The target is the protein NO VEIN C-terminal domain-containing protein from Bacillales.

Target sequence: MPVNNRNLRKPDAFLMNEDTVNQAVASFLISKGFDCETPLTGRQHGVDVKAKKNNVSIYVESKGSRKNSAADDEVFDQGQLVNHMAKQIYTLMKYEAANSEWDNIYILANPDIERIRIEYNKVKNTVQKLQFVCMWVQSDNTVIVENPKSMDNLLFDLGIL

Starting minibinder: QRDFIQEVWDAAIALLAFLLKNLGNDDDDDDDDDDDDGVDPEDIADAAKKFAERLQRRYERQQ

Predicted starting complex, target first:
Amino acid sequence: MPVNNRNLRKPDAFLMNEDTVNQAVASFLISKGFDCETPLTGRQHGVDVKAKKNNVSIYVESKGSRKNSAADDEVFDQGQLVNHMAKQIYTLMKYEAANSEWDNIYILANPDIERIRIEYNKVKNTVQKLQFVCMWVQSDNTVIVENPKSMDNLLFDLGIL
Amino acid sequence: QRDFIQEVWDAAIALLAFLLKNLGNDDDDDDDDDDDDGVDPEDIADAAKKFAERLQRRYERQQ
């Protein structure tokens, strides 16, 4: 059940819905030369970003810290954040299981909020062993990439790092 | 490299437990794609197999 940010023990430094996360990630990838195959418009919440460059396909599952329709300072509670991250991980695993293409990259994208970081850190080592990449969207919509060490060269060659 | 691939399998199994615990009990939210009822362990196994194959190919290319 959503809560007001002001009522958290430590309020989030900023609020960001899923549509904004998607737009920031799509803009980041476009700036690195990727062709984005999904709409960038705010048609519907939960729109995944799909992008391609040099025969590498990227699949992004994004979650915000609040609903796209949220009012005032409403944000997801901690239990919702955990559930959303579990859905991100599982959806990316389903994409991998169903995908026949070679050299795909699977990304979780989230606002860079401490409450979300805490949950990611609990599963980070495991998620990185699956070769998933994480993108952290800042309050100014810039993107920080956190990837498994084994993917440094691939991401560097793609211009992401 | 076999040890790394085994770690991928171990990670998939560990995530299965996390997913089973967290996907079955939530309120409605902004997730608009998959509205299925739960985790299919075969999807986890298939993903782990494809990740392992991808890593094997990457390793072979670097040699």

Every structure and every effect on binding described here was computed, and none was measured.

The first round made the swap D43→E in the binder's second helix, and the result was expected to be a weaker binder. The aspartate had hydrogen-bonded to the target's Y90 and rested against its K94. Glutamate keeps the charge but holds it one carbon farther out, which may have spoiled that fit. The variant could not be placed reliably on the target, so this remains an inference.

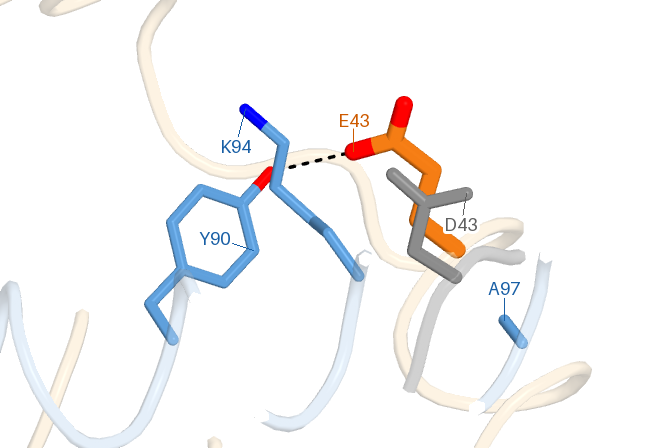
D43→E is shown near target Y90, K94 and A97, with the old side chain in gray, the new one in orange and target residues in blue. Throughout, dashed lines are the polar contacts of just the one model drawn; a bond that most other predictions lack is treated as absent in the text.

Round two tried A11→L in the first helix, which was expected to make a weaker binder. The alanine had sat against the target's T126, K129 and L130, and with leucine no dependable complex emerged. An alanine already touching its neighbors may leave little room for anything larger.

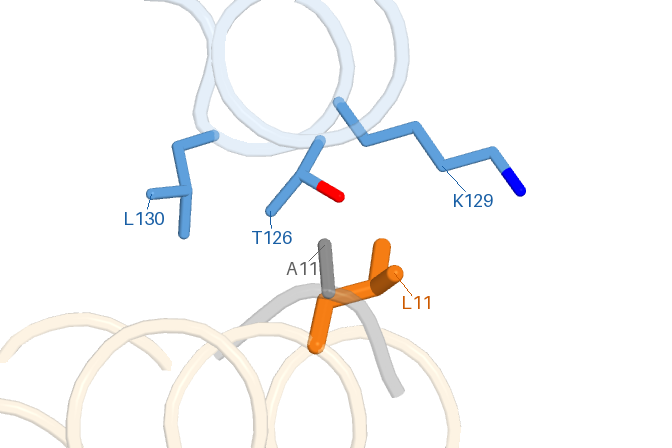
A11→L is shown beside target T126, K129 and L130.

Round three combined D40→E, A47→S and L55→A, and a weaker binder was expected. In the binder's loop, D40 had made a backbone hydrogen bond to target Y90, while A47 and L55 in the second helix had touched target M93 and Q131. The variant's position was uncertain, and no one swap could be blamed.

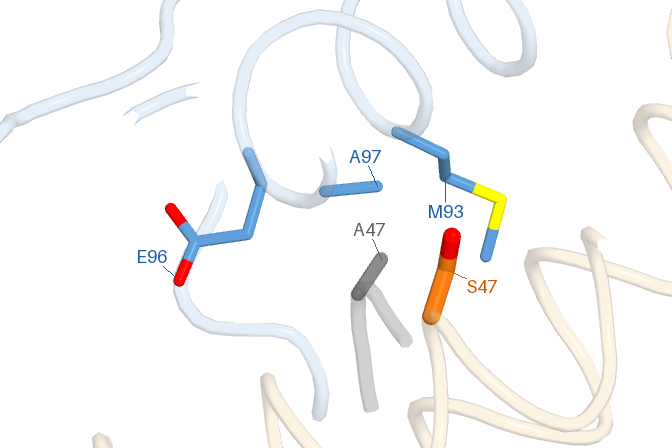
A47→S is shown near target M93, E96 and A97, with the variant laid onto the earlier design's pose.

With D29→E, D46→A and R61→N, round four was expected to bind about as well as the starting design, which was kept. The binder lost the salt bridges from D29 to target K87 and from R61 to target D103, along with R61's contact with target W102. Position 46 only grazed target A97 either way. Meanwhile, binder G38 gained a backbone hydrogen bond to target Y90, and binder R54 reached target Y106 and the backbone of N104. Either these gains compensated, or the salt bridges had contributed little.

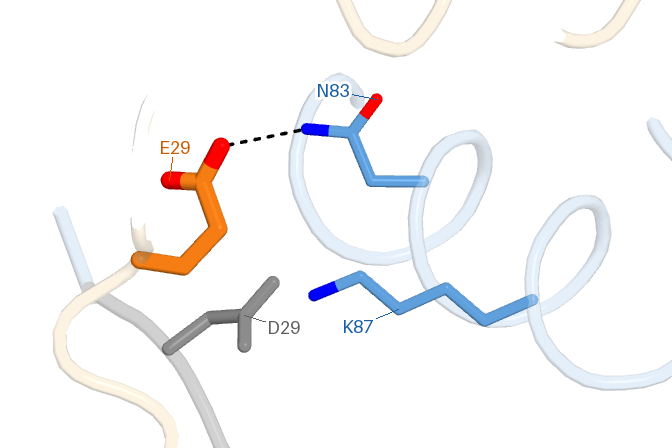
D29→E is shown near target N83 and K87, with the old binder laid onto the new pose.

Round five made the loop swap D40→F alone, for what was expected to be a weaker binder. The aspartate's hydrogen bond to target Y90 had involved backbone, and the phenylalanine variant gave no trustworthy arrangement to compare. Aspartate often stabilizes the start of a helix, so its role here may have been to shape the binder.

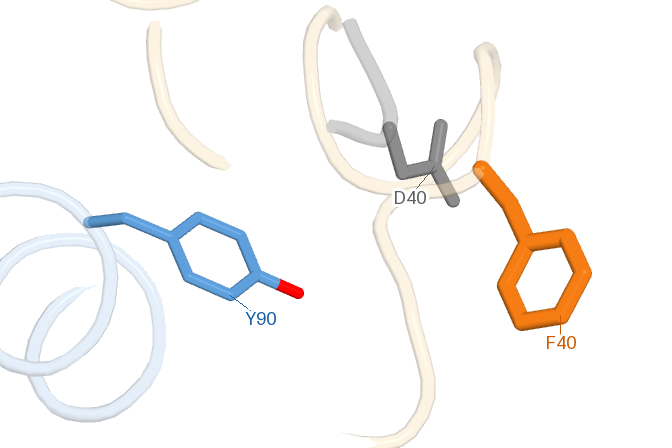
D40→F is shown next to target Y90.

F18→V, D43→Y and K50→S came together in round six, and the variant was expected to be a weaker binder. F18, in the first helix, had covered the target's V82, A86 and V123, a nonpolar patch that valine would struggle to span. D43's bond to target Y90 and K50's contacts with target E96 and A97 were also at stake. With no convincing placement, these possible costs could not be separated.

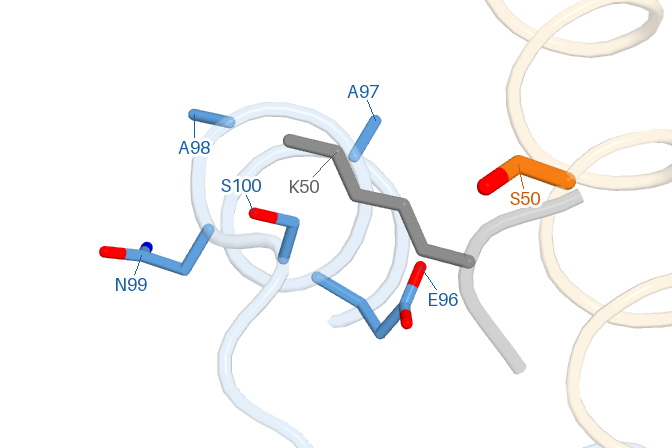
K50→S is shown alongside the target stretch from E96 to S100.

Round seven brought A12→K, F18→I and R61→K, and again the expectation was a weaker binder. A12, in the first helix, had only brushed target M93 and L130, and R61 had met target W102 and D103. The modelled complex was unreliable. As in round six, a smaller branched side chain had replaced the F18 ring, which suggested that the ring mattered without proving it.

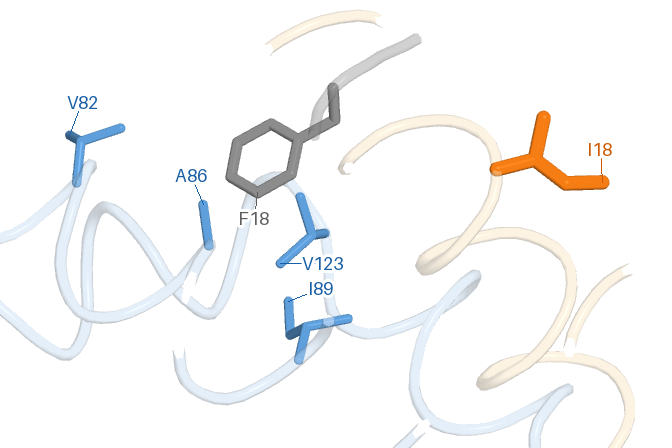
F18→I is shown among target V82, A86, I89 and V123, with the variant laid onto the earlier design's pose.

Round eight tried D43→V, A47→Y and L55→S, which left the expected binding about unchanged, so the starting design stayed. Valine still touched target Y90 and K94, though without the hydrogen bond, and serine hardly reached target Q131. Where A47 had touched only target M93, tyrosine also met E96, L130 and F132 and hydrogen-bonded to the backbone of L130.

Binder F51, however, lost target E96 and F132 and picked up Q131, so the two rings may have been competing for one site. Binder N22 and R58 also gained hydrogen bonds, to target N83 and Q131. In this company, at least, position 43 did not need an acid.

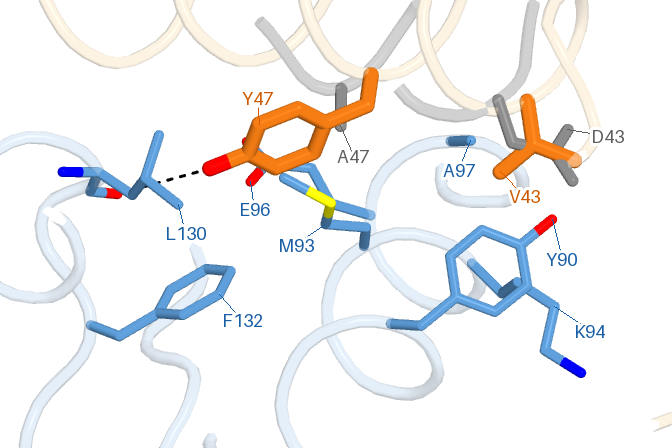
A47→Y and D43→V are shown with target Y90, M93, K94, E96, L130 and F132.

In round nine, K50→A by itself was expected to give a weaker binder. The lysine had lain along target E96 and A97 from the second helix and hydrogen-bonded to the backbone of A97. The alanine variant had no well-defined position on the target. A short side chain probably could not bridge that gap, which would also fit the serine in round six.

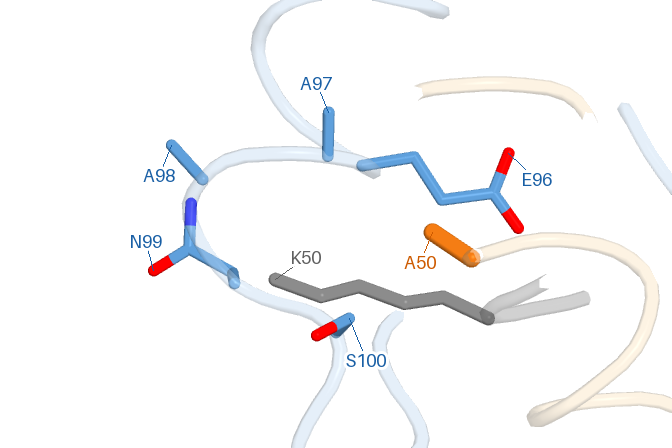
K50→A is shown near target E96, A97, A98, N99 and S100.

Round ten combined L15→M, N22→Q and D28→Y. This variant was expected to be a stronger binder and became the best design so far. In the first helix, L15 had touched target T126, V127 and L130. The flexible methionine kept T126 and L130 and traded V127 for I89 and M93, spanning nonpolar residues on neighboring target helices.

Farther along, glutamine kept N22's contact with target V82 and added A86 and a backbone hydrogen bond to N83. In the loop, D28 had made no lasting contact, and tyrosine only skimmed target G79, Q80 and N83. Fuller packing by the first helix was a plausible explanation, but the three swaps shared the credit and were carried forward together.

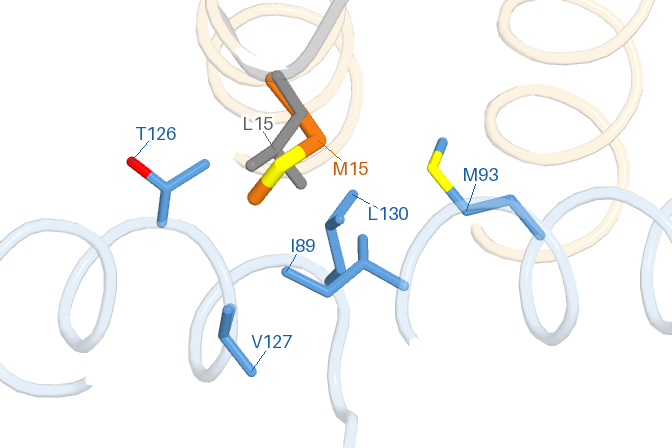
L15→M is shown among target I89, M93, T126, V127 and L130.

Round eleven added E7→Q in the first helix, with no real change expected in binding, and the swap was not kept. Glutamate and glutamine both just grazed target K129, so the negative charge seemed to matter little. A new contact between binder D31 and target P2 brought no evident benefit.

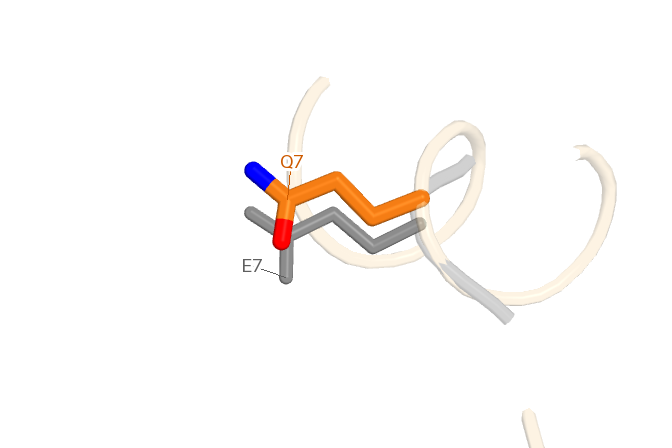
E7→Q is shown with no target residue close enough to be drawn.

Round twelve made F51→Y in the second helix. Expected to be a far stronger binder, it took over as the best design so far. The phenylalanine had packed against target E96, L130, Q131 and F132. Tyrosine exchanged Q131 for M93, kept the others and hydrogen-bonded to the backbone of L130. Elsewhere, binder A11 gained contact with target T126, A47 with target Y90, and D34 formed a salt bridge with target K63.

The only chemical addition was a hydroxyl, which probably anchored a ring that already fitted. Tyrosine at position 47 had reached the same target backbone in round eight, but at position 51 there was no neighboring ring to displace.

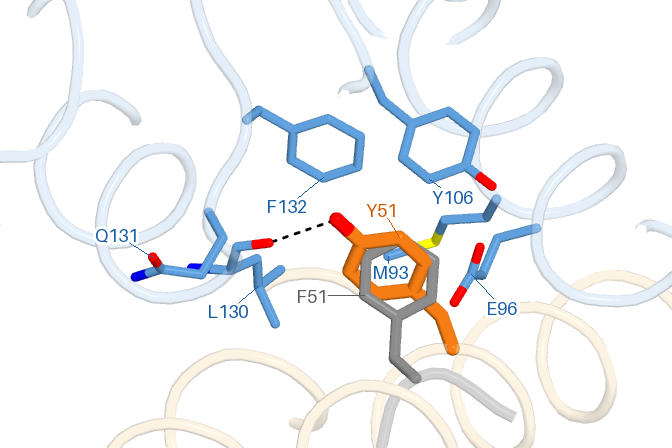
F51→Y is shown with target M93, E96, Y106, L130, Q131 and F132, with the old binder laid onto the new pose.

Round thirteen put E7→W, A11→E and A12→I into the first helix, and a far weaker binder was expected. E7 had touched target K129, A11 had nestled against target T126, K129 and L130, and A12 had lightly met L130. No credible complex was found. Crowding at position 11 would agree with round two, although all three side chains had grown.

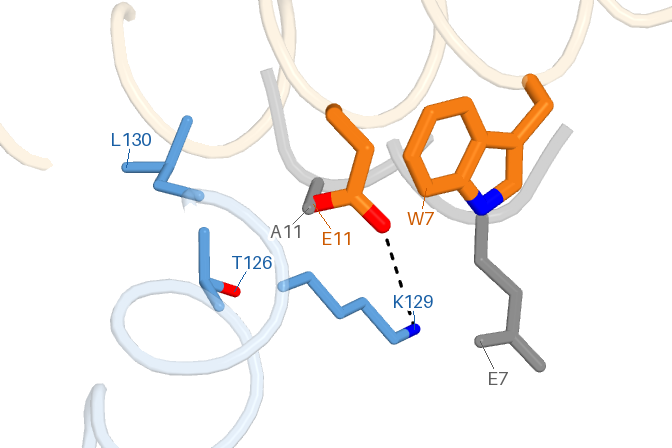
A11→E and E7→W are shown beside target T126, K129 and L130.

In round fourteen, E60→L was expected to bind much like the best design so far and was set aside. Near the end of the second helix, neither residue made sustained contact with the target, so the added nonpolar surface apparently had nothing to cover.

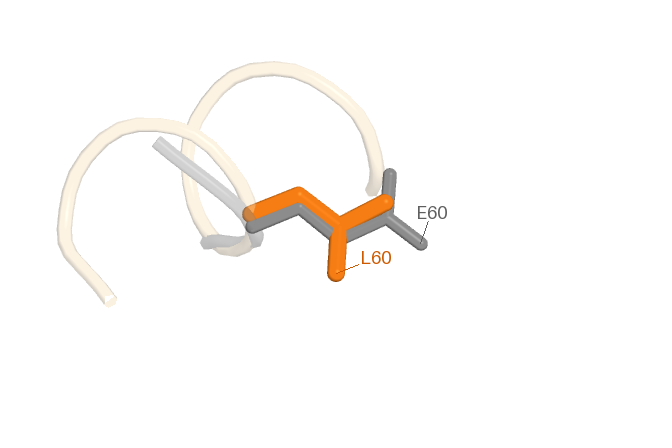
E60→L is shown with no target residue near enough to appear.

A12→R, A14→Y and R58→M followed in round fifteen, giving what was expected to be a far weaker binder. The first-helix alanines had lain just within reach of target L130 and T126, respectively, and R58 in the second helix had formed a salt bridge with target E96. Methionine cannot make that bridge, and the larger residues may have crowded the interface. The variant's placement was too doubtful to tell which mattered.

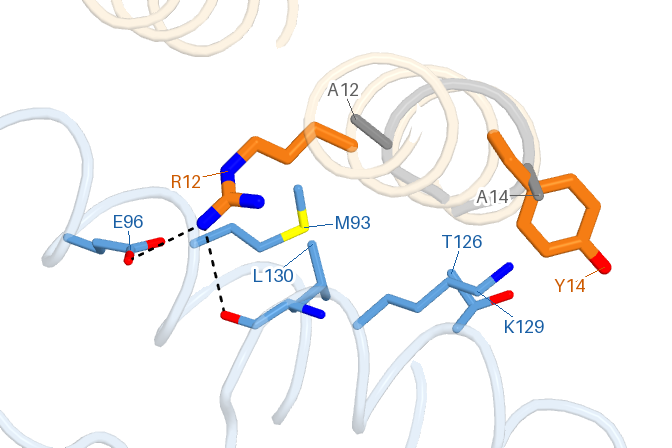
A12→R and A14→Y are shown near target M93, E96, T126, K129 and L130.

Round sixteen tested D36→F in the loop, and the variant was expected to be a far weaker binder. The aspartate had scarcely touched target K87, whereas phenylalanine packed against both K87 and Y90. Binder D40 and D43 also gained hydrogen bonds to target Y90, and D43 met target K94. But binder L23 and A47 lost target Y90, and M15 lost target M93. The new ring may have won its contacts at the expense of more valuable packing by the helices.

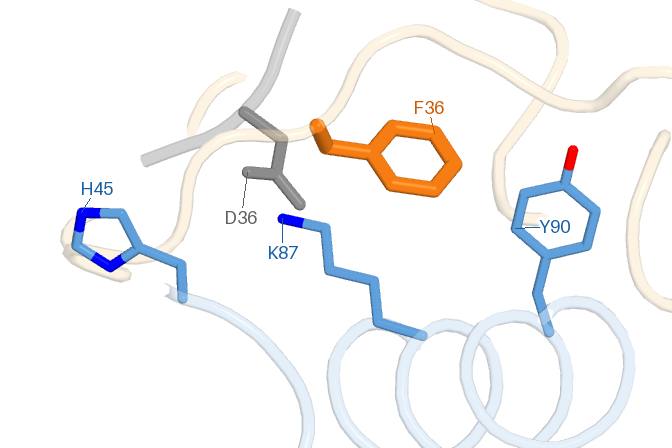
D36→F is shown with target H45, K87 and Y90.

Round seventeen changed the first helix with F4→I, E7→R and L23→Q, which together were expected to make a far weaker binder. F4 had been at the fringe of target Q131, E7 against target K129, and L23 against target A86, K87 and Y90. The variant could not be positioned with confidence. Arginine beside a lysine and a polar amide in leucine's packing site were both plausible costs, but neither was tested alone.

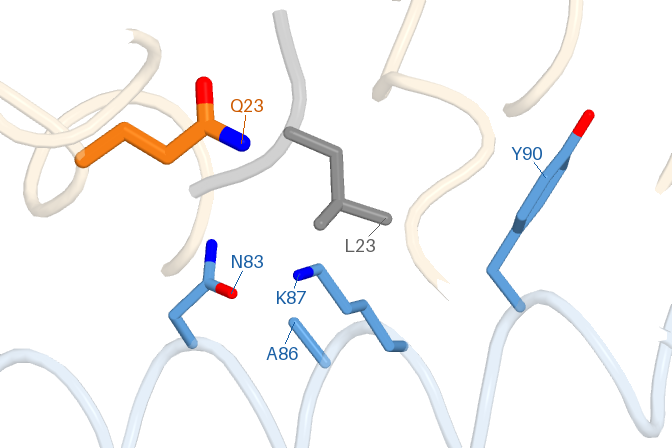
L23→Q is shown near target N83, A86, K87 and Y90, with the variant laid onto the earlier design's pose.

Round eighteen made the loop swap D34→E, and expected binding stayed about level, so the aspartate remained. D34 had formed a salt bridge with target K63, while glutamate found no steady partner. As in round four, a loop salt bridge seemed dispensable.

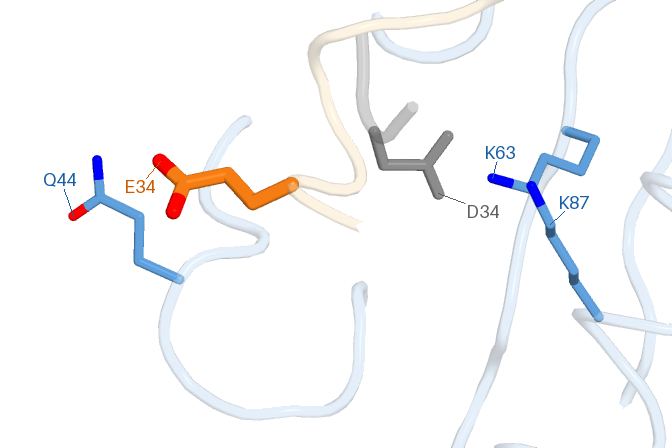
D34→E is shown near target Q44, K63 and K87.

The best design overall came from round twelve and carried L15→M, N22→Q, D28→Y and F51→Y. It was expected to be a far stronger binder than the starting design, and its interface was predicted with confidence.

Final sequence: QRDFIQEVWDAAIAMLAFLLKQLGNDDYDDDDDDDDDGVDPEDIADAAKKYAERLQRRYERQQ

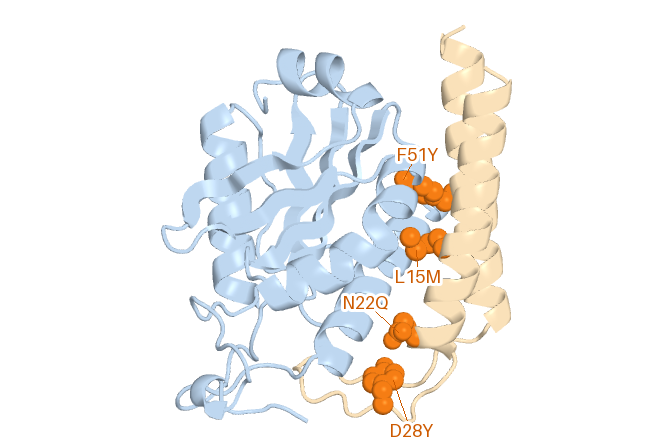
The whole final complex is shown with the target in pale blue, the binder in pale orange and the side chains that differ from the start as orange spheres.

The predictions favor a binder whose two helices cover the target's largely nonpolar surface around A86, I89, Y90, M93, T126 and L130. On the first helix, that means a small alanine at 11, an aromatic ring at 18 over target V82 and V123, and leucines at 19 and 23 against target A86 and Y90. Methionine at 15 and glutamine at 22 are favored as a set with the loop tyrosine at 28.

On the second helix, the clearest preference is for tyrosine at 51, with its ring against target M93 and F132 and a hydrogen bond to the backbone of L130. Around it, the favored design has a long lysine at 50 reaching target A97, arginines at 54 and 58 pairing with target E96, and nonpolar residues at 44, 47, 48 and 55.

The predictions argue against enlarging position 11, shortening 50, lengthening the aspartate at 43 to glutamate, or putting phenylalanine at loop positions 36 or 40. Less firmly, because those swaps came in groups, they discourage bulk at 12 and 14, a smaller side chain at 18 and a polar one at 23. Individual loop salt bridges appeared to count for little, and added contacts did not help when they came with the loss of packing by the helices.